# Shaping a minibinder against YabA

The target was YabA, a DNA replication initiation control protein from Lactobacillaceae.

Target sequence: MAQKDEFQKFDQLVQQSQDLSKKLQEMKDSISALLIENAELKIENENLRNRLDADTTNSKKTNVTNAHQNLVKLYNKGYHICRPMYGAHRNEAEGCAFCLGILNDTDNKSKAN

Starting 73-residue minibinder: SEPPPDYVVFIYVRILADAAERGDEAEYEEFREDLVAFIKENDPKAYRYYLKNGFEAFLARALREDEEWQRRQ

Predicted complex (target, then binder):
């Protein structure tokens, strides 16, 4: 009698866990949709701001500086950024002439227009 | 003139693949966050794809594009 009641209680807990998992997935999907909507609104907002600033902004491109900053960051963390070896860890203590060439070339063209 | 945003992404995905192979969860999470921040600022189409499809799908797509890029070089 008591063992049968405990077994049925265990089955009920398993079902409750499954129901909770389903609710969590639904919440995840709802949060995902809100994040996408937020991102789309931010993109639209940036596009509107760029149109308002187009007449006053003379060839400024913040995207160029962000790409360069990321390349410098990756190189300083010990990774190759050159075309032959990009993504591979630099195992030498020395710098890589190919990577440094790219960083210097990108630096010279950060204000391209 | 400037390296395209895809190039920076290719570097990140190779670093992420290596960190995953080595089981370095802290390094993986650090570079995942950096990559997401980069595409948010510099590649709105990639960022939208990431938000809609998840990071694993984005990573798999970027790895395929990296391999295609290498073959064309």
């Amino acid at each position: 009698m008591a063992q049968k009641d405990e077994f049925q209680k265990f089955d009920q807990l398993v079902q409750q866990s499954q129901d909770l998992s389903k609710k969590l997935q639904e919440m995840k999907d709802s949060i995902s949709a809100l994040l996408i909507e937020n991102a789309e609104l931010k993109i639209e907002n940036e596009n509107l701001r760029n149109r308002l600033d187009a007449d006053t902004t003379n060839s400024k491109k913040t995207n160029v500086t962000n790409a360069h900053q990321n390349l410098v960051k990756l190189y300083n963390k010990g990774y190759h950024i050159c075309r032959p070896m990009y993504g591979a860890h630099r195992n030498e203590a020395e710098g890589c002439a190919f990577c440094l060439g790219i960083l210097n070339d990108t630096d010279n063209k950060s204000k391209a227009n | 003139s400037e390296p395209p945003p895809d190039y920076v992404v290719f570097i990140y995905v190779r670093i992420l693949a290596d960190a995953a192979e080595r089981g370095d969860e802290a390094e993986y999470e650090e570079f995942r966050e950096d990559l997401v921040a980069f595409i948010k600022e510099n590649d709105p189409k990639a960022y939208r794809y990431y938000l809609k499809n998840g990071f694993e799908a984005f990573l798999a797509r970027a790895l395929r594009e990296d391999e295609e890029w290498q073959r064309r070089q």

The site centred on target L71, L74, Y79, I81 and Y86, a nonpolar and aromatic patch covered by the binder's first helix. Binder helix 2 met target K73 and K77, helix 3 reached target I36 and I43, and helix 4 lay against target R83 and Y86.

All structures and outcomes here were computed, not measured. Each variant was compared with the working design, the best so far.

## E to I at position 2

With E to I at position 2, affinity was predicted to stay put. Both side chains lay against target V64, so making this loop residue nonpolar found no new partner. The mutation was dropped.

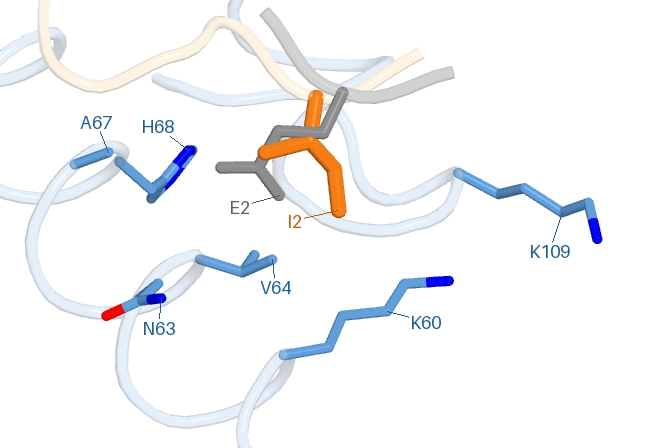
E to I at position 2, with the old side chain gray, the new one orange, and target residues including V64 blue. Dashes in these pictures mark polar contacts in a single prediction; the description keeps to bonds found in a majority of the models.

## R to F at position 14, E to R at 27, Y to W at 47

The modelled complex carrying these three mutations was about as tight as the working design's, and none was kept. Binder F14 covered target Y86 and G87 as arginine had. Binder R27 lost the hydrogen bond to target Y79, and binder W47 found no lasting partner.

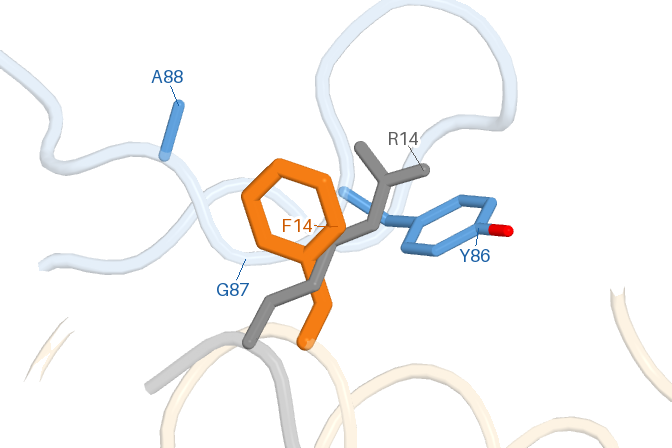
R to F at position 14, beside target Y86, G87 and A88.

## E to F at position 2

In the model, E to F at position 2 appeared to boost binding greatly, and it was adopted. The residue left target V64 to settle against target R83 and I102, while its backbone hydrogen-bonded to target K109. A flat ring can lie along arginine while covering an aliphatic neighbour, which may explain why phenylalanine achieved what isoleucine had not.

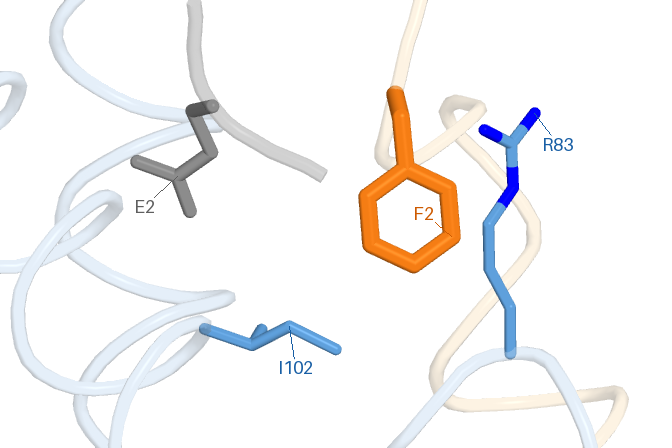
E to F at position 2, near target R83 and I102, with the old binder laid onto the new pose.

## F to M at position 31

After F to M at position 31, predicted affinity was higher, and the mutation was carried forward. This helix 2 residue kept target K77 and Y79 but released target L74, while binder Q70 gained contact with target Y86. Removing a rigid ring may have let the helices settle more comfortably.

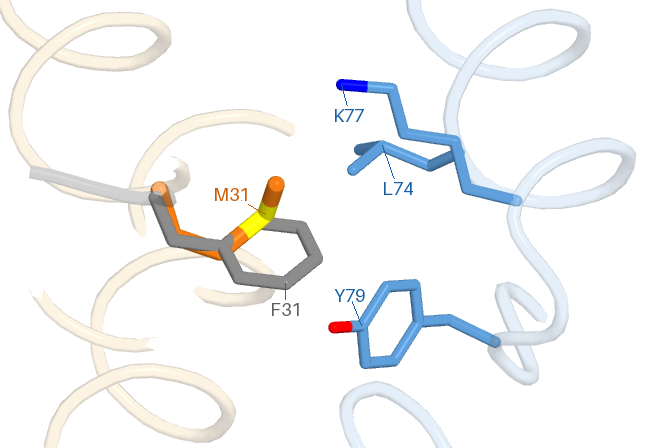
F to M at position 31, among target L74, K77 and Y79.

## V to I at position 8, Y to G at 12, E to D at 30

This variant was expected to associate about as readily as the working design, and was set aside. Binder I8 lost target A67, binder G12 gave up the hydrogen bond to target N70 and contact with target L74, and binder D30 preserved the salt bridge to target K77. Binder M31 shifted onto target L74, perhaps compensating for the missing ring.

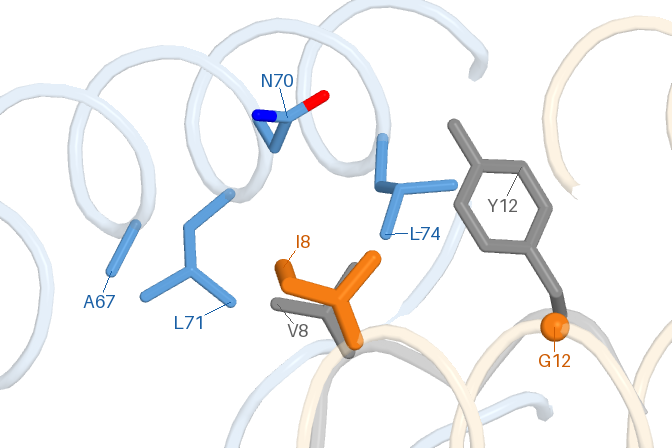
V to I at position 8 and Y to G at 12, facing target A67, N70, L71 and L74.

## F to I at position 2

With F to I at position 2 in place, the binder underperformed the working design in prediction, so phenylalanine stayed. Isoleucine traded target R83 and I102 for target V64 and K109. Binder Y7 and W69 regained contacts with target R83, apparently too little to replace the ring.

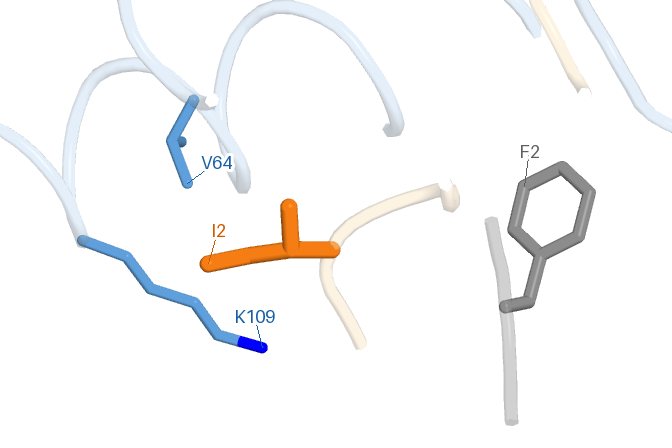
F to I at position 2, near target V64 and K109, with the old binder laid onto the new pose.

## M to S at position 31

Given M to S at position 31, affinity was expected to hold steady, and methionine remained. Serine lost target K77 and only grazed target Y79. The earlier gain here therefore probably owed more to removing phenylalanine than to methionine's own packing.

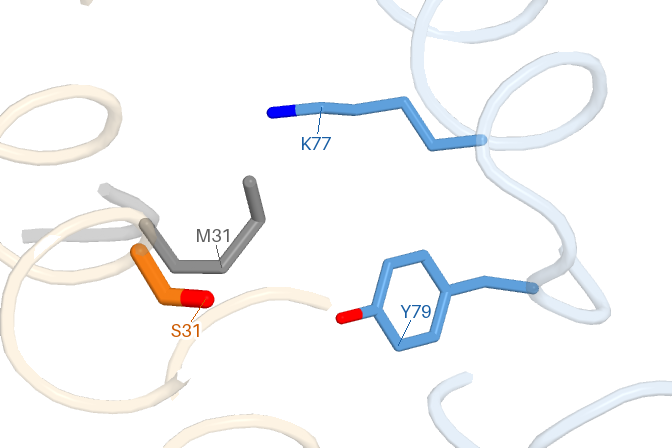
M to S at position 31, beside target K77 and Y79.

## Q to L at position 70

The complex with Q to L at position 70 was computed to be about as tight as before, and the mutation was not kept. Leucine could not form glutamine's hydrogen bond to target Y86 and scarcely reached the ring, suggesting that this helix 4 contact contributed little.

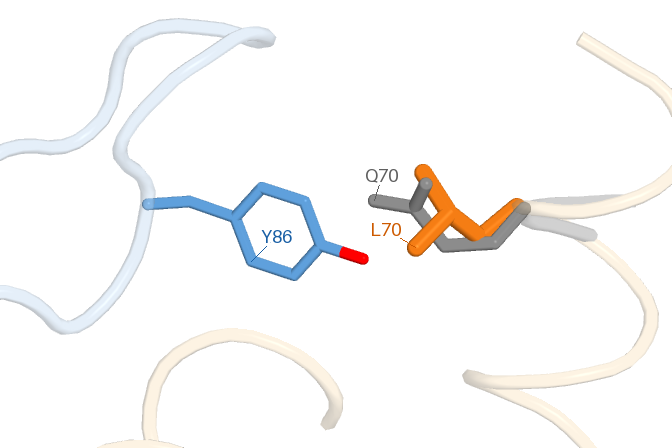
Q to L at position 70, beside target Y86.

## D to P at position 18

By prediction, D to P at position 18 compromised binding, and it was discarded. Aspartate had only brushed target H89, and proline made no lasting contact. However, binder V8 lost target N70, binder M31 lost target Y79, and binder R14 lost its hydrogen bond to target Y86. Proline lacks a backbone amide hydrogen and may have distorted helix 1.

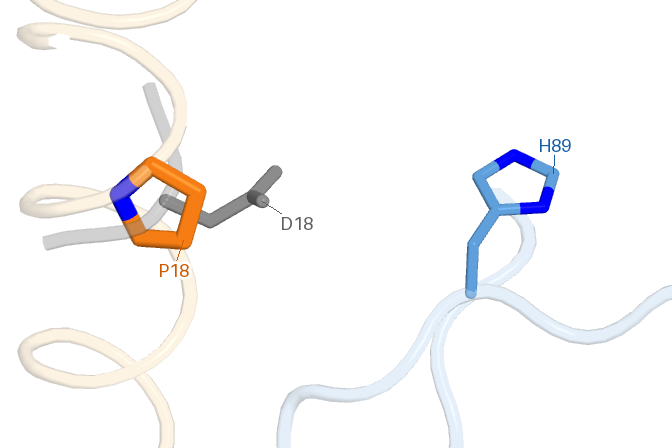
D to P at position 18, near target H89.

## Y to W at position 7, K to L at 45, R to F at 48

After these mutations, computed affinity was far lower, and the working design stood. Binder W7 kept tyrosine's packing and added target I102, but lost the hydrogen bond to the backbone of target C82. In helix 3, binder positions 45 and 48 both let go of target I43, and binder D34 in helix 2 lost its salt bridge to target K77. No single mutation could be blamed.

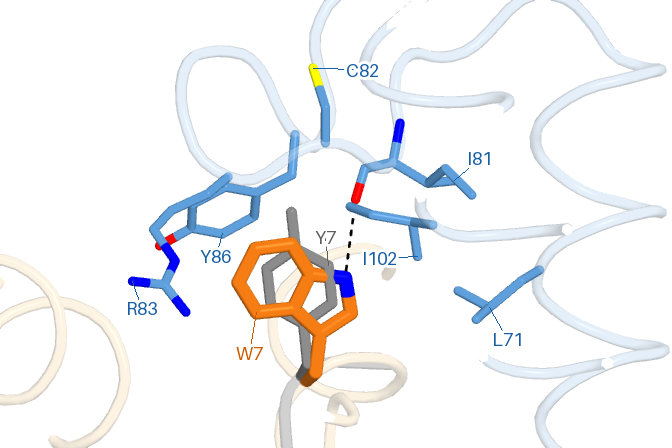
Y to W at position 7, among target L71, I81, C82, Y86 and I102, with the old binder laid onto the new pose.

## P to T at position 4, P to E at 5, I to V at 11

This variant was predicted to associate more readily than the working design, and replaced it. Binder T4 and E5 merely skimmed target A67, while binder V11 kept target L74 and Y86 but lost target I81. The unchanged binder P3 now rested on target A67, H68 and L71. Removing two prolines may have freed the terminal loop to lie down, although the three effects were not separated.

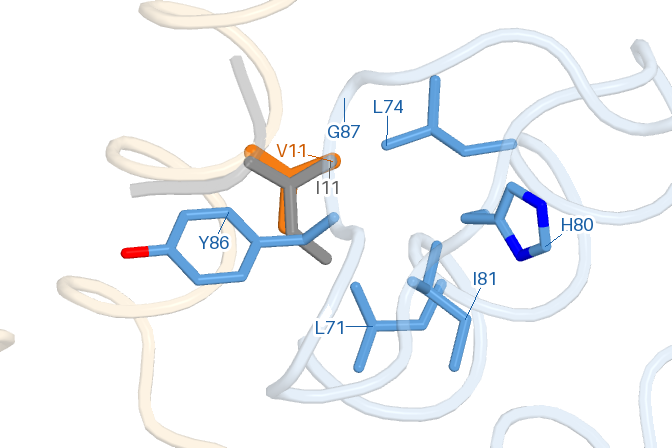
I to V at position 11, facing target L74, I81 and Y86.

## F to Y at position 38

Carrying F to Y at position 38, the modelled binder fell short of the working design and was dropped. The ring kept target N70 but lost target A67, and binder F2 and P3 also shed contacts. The added hydroxyl may have fitted poorly where it gained no hydrogen bond to the target.

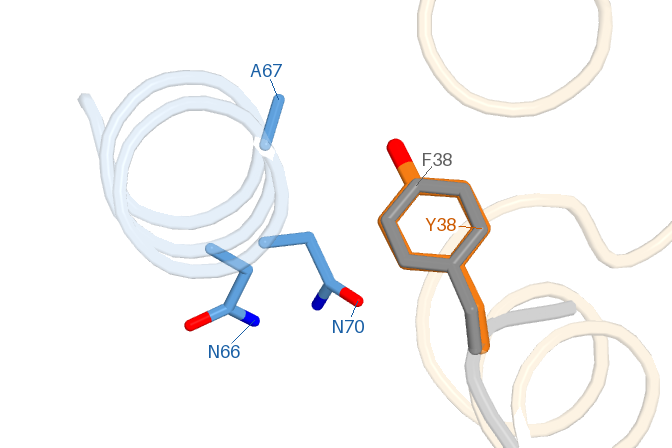
F to Y at position 38, beside target N66, A67 and N70.

## K to F at position 45

With K to F at position 45, affinity was predicted to remain about the same, and lysine stayed. Contact with target I43 disappeared without replacement, so this side chain seemed dispensable.

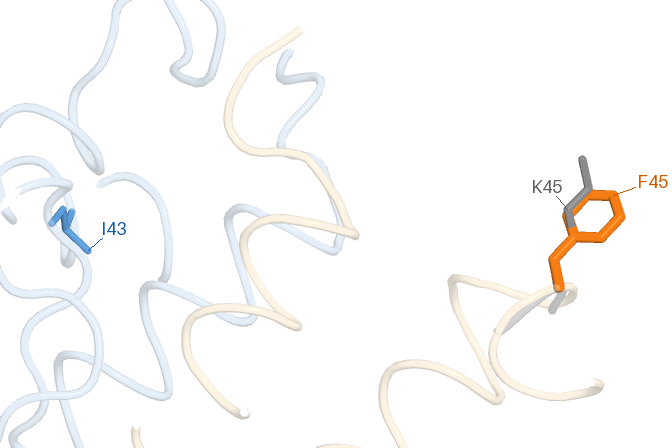
K to F at position 45, near target I43.

## V to L at position 8, Y to N at 47, R to H at 48

The complex with these mutations was modelled as less tight, and none was retained. Binder L8 kept valine's partners, and binder N47 lost only a glancing contact. Binder H48 forfeited arginine's salt bridge to target E40 and its contact with target I43. That was a plausible cause, but binder F2 and P3 lost contacts too.

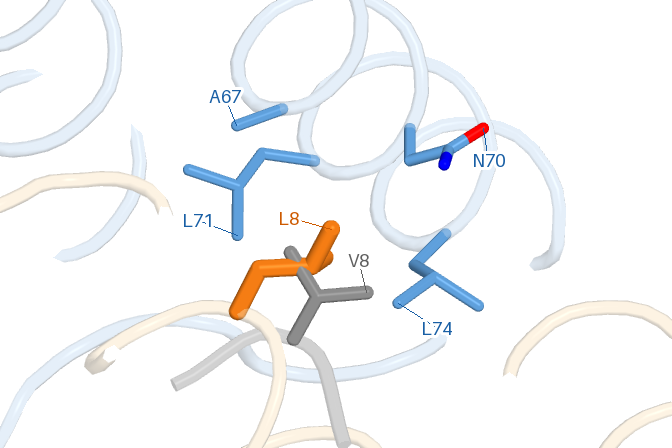
V to L at position 8, facing target A67, N70, L71 and L74.

## D to S at position 18, L to S at 51, W to L at 69

In the calculations, these mutations appeared to weaken binding, and they were discarded. Binder S18 no longer brushed target H89, binder S51 lost target L35, and binder L69 lost target R83 and Y86. Shrinking two nonpolar side chains probably reduced the buried surface, though their individual costs were unknown.

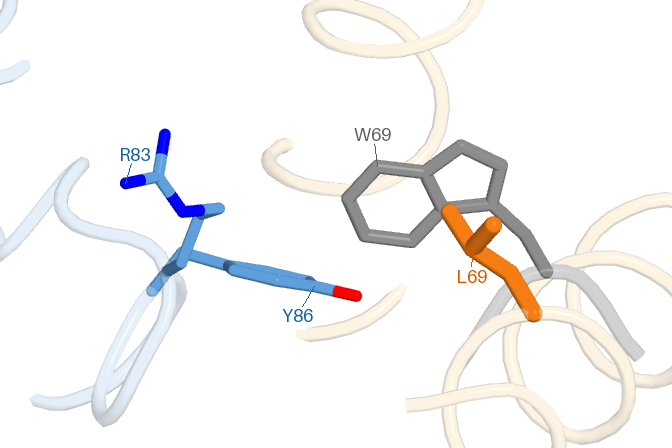
W to L at position 69, beside target R83 and Y86.

## Y to M at position 7

After Y to M at position 7, predicted affinity was lower, so tyrosine stayed. It had nestled against target L71, I81 and Y86 and hydrogen-bonded to the backbone of target I81, C82 and R83. Methionine held none of these contacts, suggesting that the site suited a ring with a polar tip.

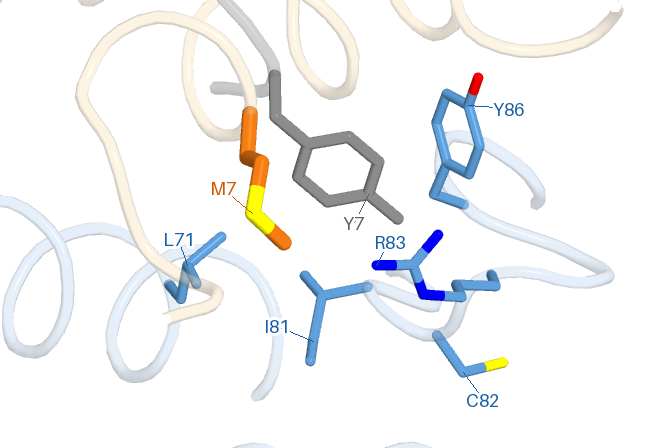
Y to M at position 7, among target L71, I81, C82, R83 and Y86.

## The final design and the target's preferences

The best design combined E to F at position 2, P to T at 4, P to E at 5, I to V at 11 and F to M at 31. It was predicted to bind far better than the start, with a confidently modelled interface.

Final sequence: SFPTEDYVVFVYVRILADAAERGDEAEYEEMREDLVAFIKENDPKAYRYYLKNGFEAFLARALREDEEWQRRQ

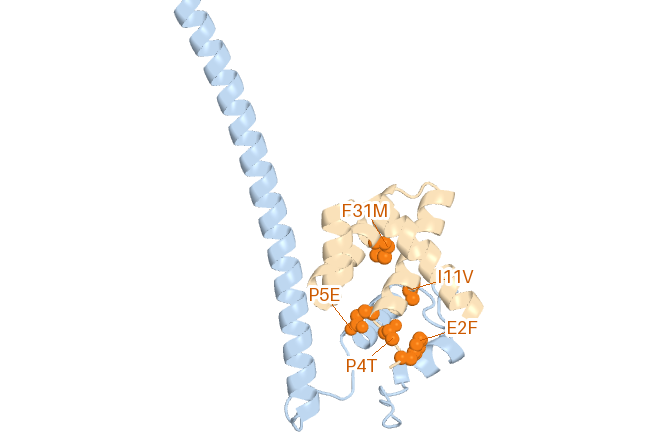
The final complex, with the target pale blue, the binder pale orange, and side chains changed from the start as orange spheres.

The predictions favored two aromatic anchors: binder F2 against target R83 and I102, and binder Y7 joining nonpolar packing to backbone hydrogen bonds. They also favored methionine or serine over phenylalanine at binder position 31, plain phenylalanine at 38, and binder T4, E5 and V11 as a set.

Support was less direct for binder V8 on target L71, acidic binder residues 30 and 34 opposite the target's lysines, binder R48 opposite target E40, and bulky nonpolar side chains at binder positions 51 and 69. Binder positions 45 and 70 tolerated losing their contacts. The changes to avoid, by these predictions, were proline at binder position 18, a hydroxyl on the ring at 38, and an aliphatic replacement for either aromatic anchor.